Nanobody designs against an ArnR1-like winged helix-turn-helix protein

The target is an ArnR1-like winged helix-turn-helix domain-containing protein from unclassified Thermoplasmatales.

Target sequence: MENELELIKRHIHVFKILKEKQPLGINKLSEITKYPKHMIRYSLRILEQDKLIKPSSKGAITSKESSEVMKLFKKSLDKIGRTIEEIKREN

Starting nanobody, numbered sequentially rather than by an antibody scheme: EVQLVESGGGLVQPGGSLRLSCAASGFTFSDYVLAWFRQAPGKEREFVAESASKTITLYGASVVGRFTMSRDDSKNTVYLQMNSLRAEDTAVYYCAATDKSSDVLMWEYWGQGTLVTVSS

Structure prediction before any mutation:
Amino acid sequence: MENELELIKRHIHVFKILKEKQPLGINKLSEITKYPKHMIRYSLRILEQDKLIKPSSKGAITSKESSEVMKLFKKSLDKIGRTIEEIKREN
Amino acid sequence: EVQLVESGGGLVQPGGSLRLSCAASGFTFSDYVLAWFRQAPGKEREFVAESASKTITLYGASVVGRFTMSRDDSKNTVYLQMNSLRAEDTAVYYCAATDKSSDVLMWEYWGQGTLVTVSS
């Protein structure tokens, strides 16, 4: 569970940097974040799959849908938080 | 010359299975990320799966749990095992490849595609 949360945190970290500094390629993102390039590539794939970013020949850019996608994601995190509290109360 | 040749498409009933293959040539296979995409009529091309190595595979949300991508470096071939097929899986399926060292997510090479039709 904590490993999955660390992955999500990395993906969001990459997204936030792109939001400010797009377009960025894998090399520059690796320099800024200190994550290895293979981890950056994987994060960008996840972000693209979830429609938060789009690839381009000059690097990754945030999608026009990204604000709405992030709103839905935050709602999902709220639901997870409530479920965690329920589990803790029952045990 | 780089070539990606898909095969294994066809007509299948809902709930059925198909296995697609993509034979690759013209590049050092282990240096490349291989992926499957699909495009249904009138829709944008959709990511299906990618394999960066024999241990790292990523799936699109619409196919996770039903499709399995595998990679055989000795045959320079990737496979897509498609189970529990639905009408929504009807599309032309494409193989794509890009160098692992690429600075961008753009795909360098594409196959011609293989048609999968899921119909009663």
């Amino acid at each position: 569970m904590e490993n999955e949360l660390e992955l999500i945190k990395r993906h969001i970290h990459v997204f936030k940097i792109l939001k400010e500094k797009q377009p960025l390629g894998i090399n520059k993102l690796s320099e800024i974040t200190k994550y290895p390039k293979h981890m950056i590539r994987y994060s960008l794939r996840i972000l693209e799959q979830d429609k938060l970013i789009k690839p381009s020949s000059k690097g990754a850019i945030t999608s026009k849908e990204s604000s709405e996608v992030m709103k839905l994601f935050k709602k999902s995190l709220d639901k997870i938080g409530r479920t965690i509290e329920e589990i803790k109360r029952e045990n | 010359e780089v070539q990606l040749v898909e095969s294994g498409g066809g007509l299948v009933q809902p709930g059925g299975s198909l296995r697609l293959s993509c034979a690759a040539s013209g590049f050092t296979f282990s240096d490349y990320v291989l992926a499957w995409f699909r495009q249904a009529p009138g829709k944008e091309r959709e990511f299906v799966a990618e394999s960066a190595s024999k241990t790292i595979t990523l799936y699109g949300a619409s196919v996770v749990g039903r499709f399995t991508m595998s990679r055989d470096d000795s045959k320079n071939t990737v496979y897509l095992q498609m189970n529990s097929l639905r009408a929504e899986d009807t599309a032309v399926y494409y193989c794509a490849a890009t160098d692992k060292s690429s600075d961008v997510l753009m795909w360098e090479y594409w196959g011609q595609g293989t048609l999968v039709t899921v119909s009663s």

Nothing here is measured in a lab; every structure and outcome is a computed prediction.

The first design, carrying the binder replacements p.Ser102Tyr and p.Trp107Asp in CDR3, is predicted to associate far less readily than the starting nanobody, which remains the reference. Ser102 originally makes a backbone hydrogen bond with target Arg41, and Trp107 lies against target Arg45. The variant cannot be placed reliably, so its contacts offer no explanation.

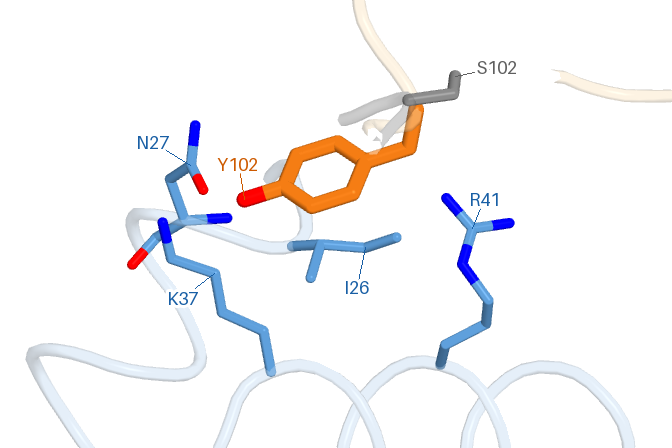
Binder p.Ser102Tyr overlaid on the earlier pose near target Ile26, Asn27 and Arg41, with the old side chain gray, the new one orange and target residues blue. Throughout, dashed lines are the polar contacts of just the one model drawn; the text counts only contacts that most of the models share.

According to the prediction, p.Leu58Tyr with p.Met106Leu makes the binder better at holding the target. In CDR2, Leu58 touches target Tyr42, Arg45 and Ile46, whereas Tyr58 rests against His38 and Tyr42 and hydrogen-bonds to His38. Leu106 keeps methionine's contacts with target Pro55 and Ser56. Binder Phe47 also gains a backbone hydrogen bond with target Gln49, and binder Glu50 meets target Arg41. A ring with a polar tip plausibly suits position 58, though neither replacement is isolated. This design becomes the reference.

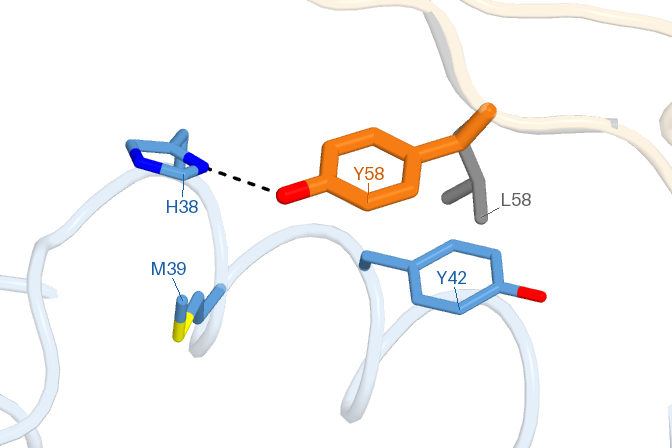
Binder p.Leu58Tyr beside target His38, Met39 and Tyr42, with the old binder overlaid on the new pose.

Next come p.Tyr58Trp and p.Asp103Asn. The verdict is a predicted loss. Trp58 touches target Met39 and Tyr42 but gives up His38. In CDR3, Asn103 preserves aspartate's packing against target Gly25 and Asn27 and its hydrogen bonds to Ile26 and Asn27. Either the missing His38 bond or the missing negative charge could matter.

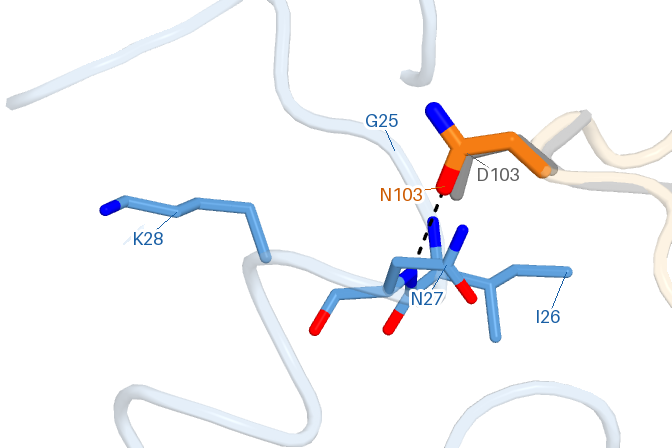
Binder p.Asp103Asn beside target Gly25, Ile26, Asn27 and Lys28.

With p.Ile56Ser and p.Asp103Gln, computed binding strength seems far lower than for the reference. Ile56 in CDR2 normally leans on target His38, while Asp103 bonds to target Ile26 and Asn27. No dependable pose emerges, so it is only a guess that serine offers too little surface or glutamine overreaches.

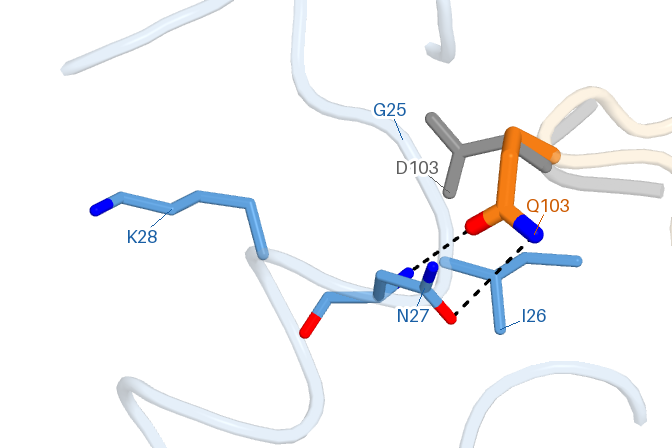
Binder p.Asp103Gln with target Gly25 through Lys28.

Given p.Val33Trp and p.Tyr58Phe, the binder is expected to underperform the reference. In CDR1, Trp33 adds target His38 to valine's contact with Arg41. Phe58 still sits against target His38 and Tyr42 but lacks the hydroxyl that bonds to His38, a possible cause of the decline. At target Arg41, binder Glu50 trades packing for a salt bridge and binder Lys100 loses a backbone hydrogen bond.

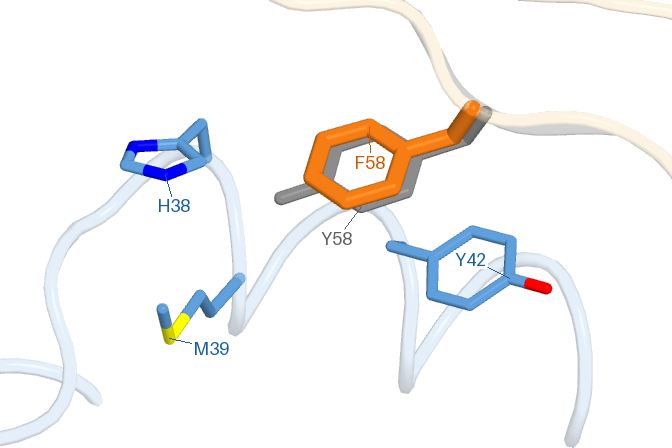
Binder p.Tyr58Phe near target His38, Met39 and Tyr42.

The design with p.Asp103Tyr and p.Leu106Tyr is predicted to associate far less readily than the reference. Bulky rings replace both the aspartate bonded to target Ile26 and Asn27 and the leucine against target Pro55 and Ser56. Crowding is conceivable, but the modelled complex is too uncertain to show it.

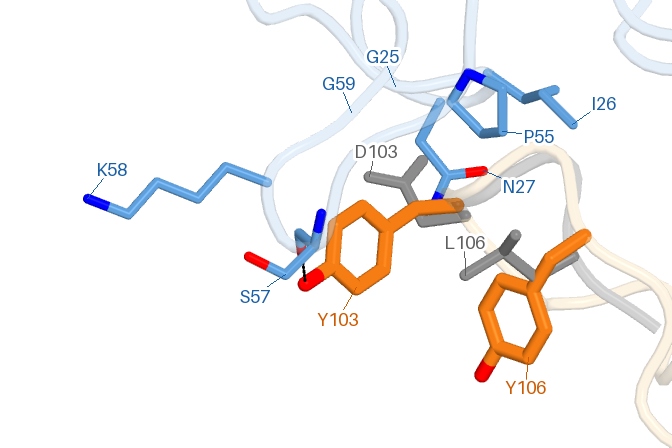
Binder p.Asp103Tyr and p.Leu106Tyr near target Ile26, Asn27, Pro55 and Ser57.

In the prediction, p.Asp103Met with p.Trp107Glu makes the binder much worse at holding the target. Of aspartate's contacts, Met103 keeps only the bond between its backbone and that of target Ile26. Glu107 swaps tryptophan's packing against target Arg45 for a salt bridge. That charge pair does not rescue the design, nor does new packing by binder Phe47 and Glu50.

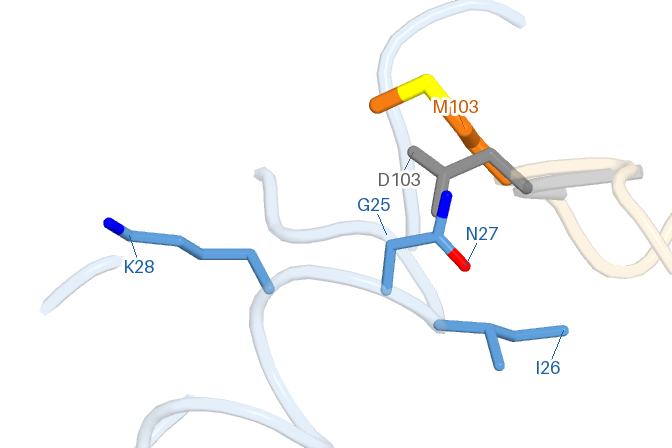
Binder p.Asp103Met alongside target Gly25, Ile26 and Asn27.

For p.Val104Thr and p.Leu105Ile in CDR3, the computed verdict is a gain. Val104 only grazes the target, whereas Thr104 contacts target Ser57 and makes a backbone hydrogen bond with Arg41. Ile105 keeps leucine's contacts with target Leu44, Arg45, Glu48 and Pro55, adding Arg41 and a backbone hydrogen bond with Arg45. Binder Ser102 also gains a backbone bond with target Arg41. Together the replacements appear to seat the loop more snugly, and this design becomes the reference.

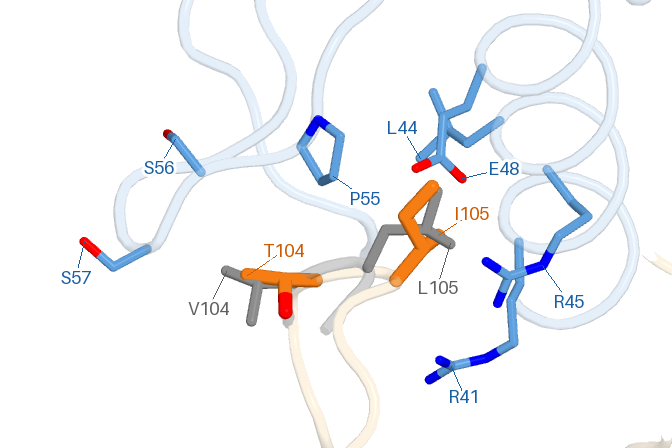
Binder p.Val104Thr and p.Leu105Ile among target Arg41, Leu44, Arg45, Pro55 and Ser57.

With p.Thr28Ser and p.Phe29Ile, predicted binding strength seems higher than for the reference. Neither CDR1 position touches the target consistently before or after, and binder Lys100 loses its backbone hydrogen bond with target Arg41. The contacts do not explain this gain. Both replacements carry forward into the new reference.

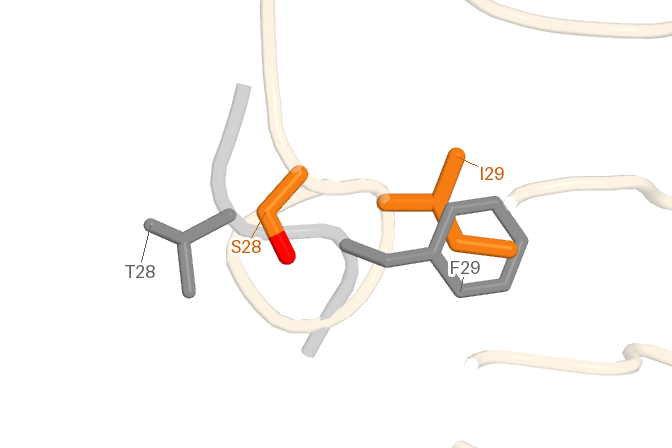
Binder p.Thr28Ser and p.Phe29Ile, with no target residue close enough to draw.

Carrying p.Glu50Asp and p.Asp103Trp, the binder is expected to fall far short of the reference. Glu50 in CDR2 normally touches target Arg41 and forms a salt bridge with Arg45. The shorter aspartate might not reach, and tryptophan is unlikely to reproduce binder Asp103's side-chain bonds, but there is no trustworthy pose to check.

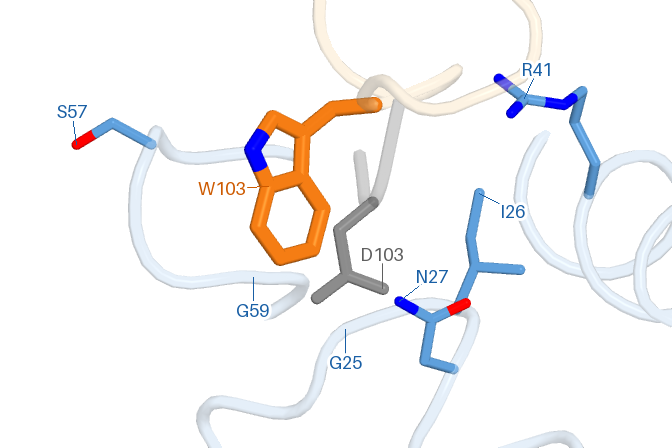
Binder p.Asp103Trp overlaid on the earlier pose near target Ile26, Asn27, Arg41 and Ser57.

The design with p.Asp103Ala and p.Thr104Arg is predicted to associate much less readily than the reference. Alanine removes the carboxylate facing target Ile26 and Asn27, and arginine puts a long, charged chain where threonine meets target Ser57. The new arrangement is unresolved, and either replacement could be responsible.

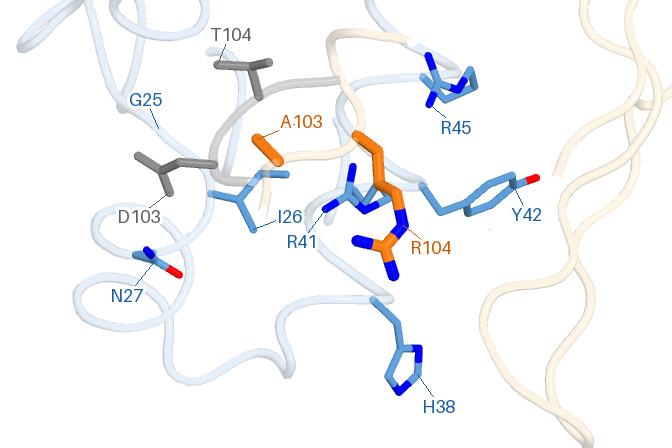
Binder p.Asp103Ala and p.Thr104Arg overlaid on the earlier pose near target Ile26, Asn27, Arg41 and Arg45.

According to the prediction, p.Ala52Ser with p.Ile105Tyr makes the binder worse at holding the target. Position 52 in CDR2 only brushes target His38 either way. Tyr105 reaches target Ile53 and hydrogen-bonds to Glu48 but leaves Arg41, while binder Thr104 and Leu106 lose target Ser57 and Ser56, respectively. Although binder Lys100 regains its backbone bond, the larger ring may displace its neighbors.

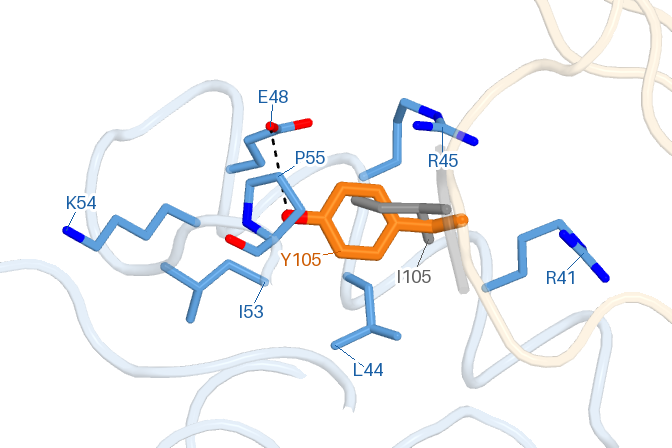
Binder p.Ile105Tyr among target Leu44, Arg45, Glu48, Ile53 and Pro55.

The next design combines p.Tyr58Phe and p.Thr104Arg. The verdict is a large predicted loss. Phe58 again lacks the hydrogen bond to target His38, and Arg104 keeps the backbone bond with target Arg41 but leaves Ser57. Binder Lys100 regains its bond, yet Ile105 stops packing against target Arg41 and Arg45, and binder Leu106 loses target Ser56. This suggests that arginine unsettles the loop.

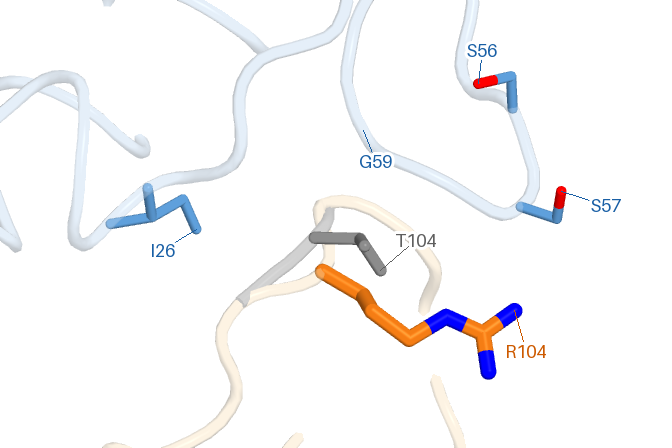
Binder p.Thr104Arg near target Ile26, Ser56, Ser57 and Gly59.

With p.Tyr59Met and p.Ile105Val, modelled binding strength seems lower than for the reference. Position 59 in CDR2 hardly meets target Tyr42 in either form. Val105 retains target Arg41, Leu44 and Pro55 and the backbone bond with Arg45, but loses packing against Arg45 and Glu48. One carbon smaller, it probably underfills the site.

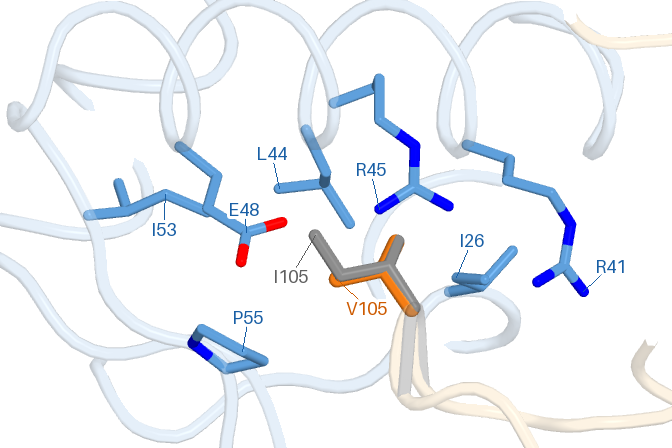
Binder p.Ile105Val among target Arg41, Leu44, Arg45, Glu48 and Pro55.

Given p.Val33Trp and p.Tyr58Leu, the binder is expected to underperform the reference by a wide margin. Tryptophan adds bulk where Val33 meets target Arg41, and leucine removes the ring and hydroxyl facing target His38. No reliable complex results. The starting nanobody does find a pose with Leu58, so the combination may be the problem.

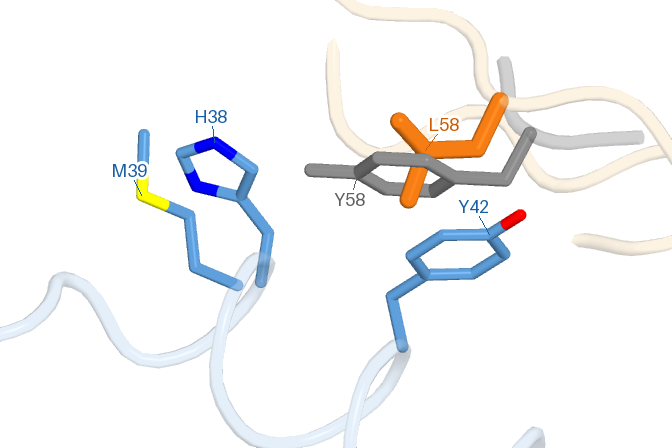
Binder p.Tyr58Leu beside target His38, Met39 and Tyr42.

The design with p.Ile56Gly and p.Ile105Ser is predicted to associate far less readily than the reference. Gly56 loses target His38, and Ser105 sheds all of isoleucine's packing, keeping only the backbone bond with target Arg45. The lost nonpolar surface likely outweighs a new backbone hydrogen bond between binder Tyr59 and target Tyr42.

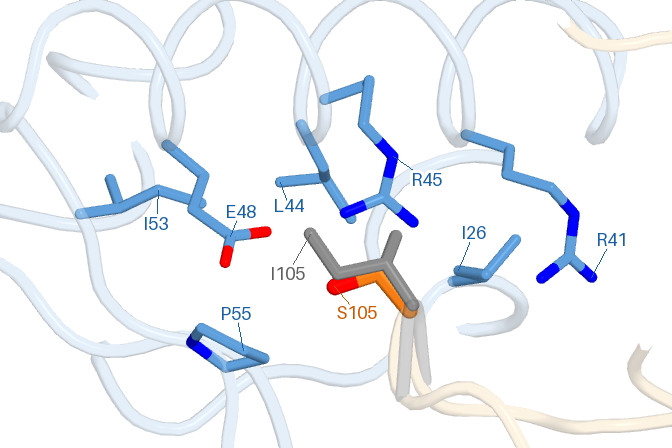
Binder p.Ile105Ser near target Arg41, Leu44, Arg45 and Pro55.

In the prediction, p.Ile105Arg with p.Leu106Ala makes the binder far worse at holding the target. Arg105 forms a salt bridge with target Glu48, but keeps only Leu44 of its packing partners and brings positive charge close to Arg45. Ala106 loses target Pro55 and Ser56, and binder Thr104 leaves target Ser57, although binder Ala52 gains target His38. Repulsion and lost packing may both contribute.

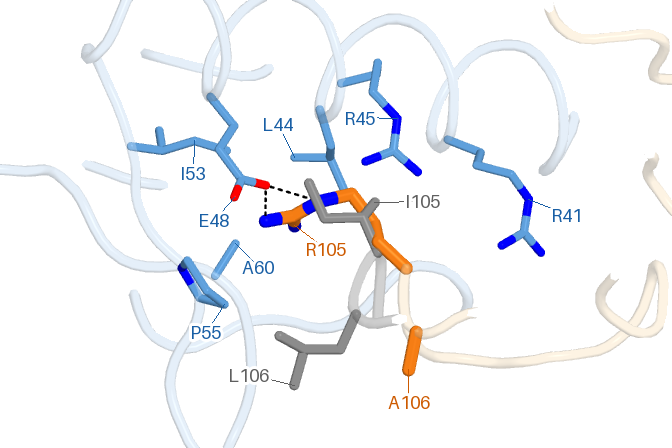
Binder p.Ile105Arg and p.Leu106Ala near target Leu44, Arg45, Glu48 and Pro55.

The best design overall carries p.Thr28Ser, p.Phe29Ile, p.Leu58Tyr, p.Val104Thr, p.Leu105Ile and p.Met106Leu. It is predicted to hold the target far better than the starting nanobody, with moderate confidence in the modelled interface.

Final sequence: EVQLVESGGGLVQPGGSLRLSCAASGFSISDYVLAWFRQAPGKEREFVAESASKTITYYGASVVGRFTMSRDDSKNTVYLQMNSLRAEDTAVYYCAATDKSSDTILWEYWGQGTLVTVSS

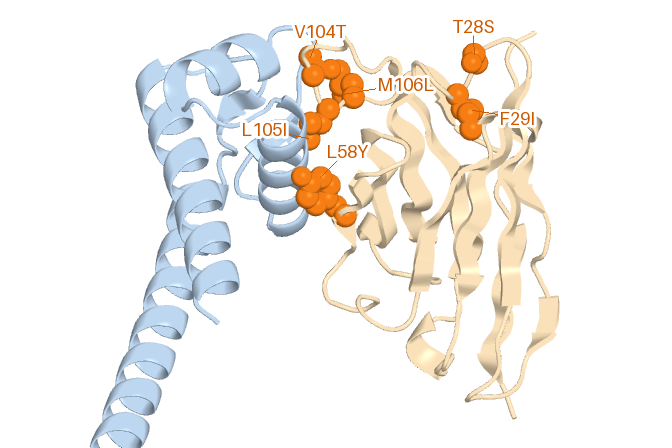
The whole final complex, with the target pale blue, the binder pale orange and side chains that differ from the start as orange spheres.

The predictions favor a CDR3 that spans target Gly25 to Asn27, the helix bearing Arg41 and Arg45, and Pro55 to Ser57. On the binder, that means aspartate at 103 for its hydrogen bonds, a compact threonine at 104, isoleucine at 105 to fill the space between helix and strand, and a medium-sized hydrophobic residue such as leucine at 106. In CDR2 they favor Tyr58, with both ring and hydroxyl, and nonpolar Ile56 against target His38. Binder Phe37, Phe47 and Trp107 supply aromatic surfaces around target Arg45, and binder Glu50 balances its charge, while binder Val33 and Ser102 meet target Arg41. Binder Ser28 and Ile29 are favored together for no evident interface reason.

The predictions disfavor designs that replace binder Asp103 or Tyr58, shrink 56, put tryptophan at 33, arginine at 104 or an acid at 107, or make 105 smaller, aromatic or charged. No design that trades packing for a salt bridge comes out ahead. Because every design changes two residues at once, each single-position preference remains an inference.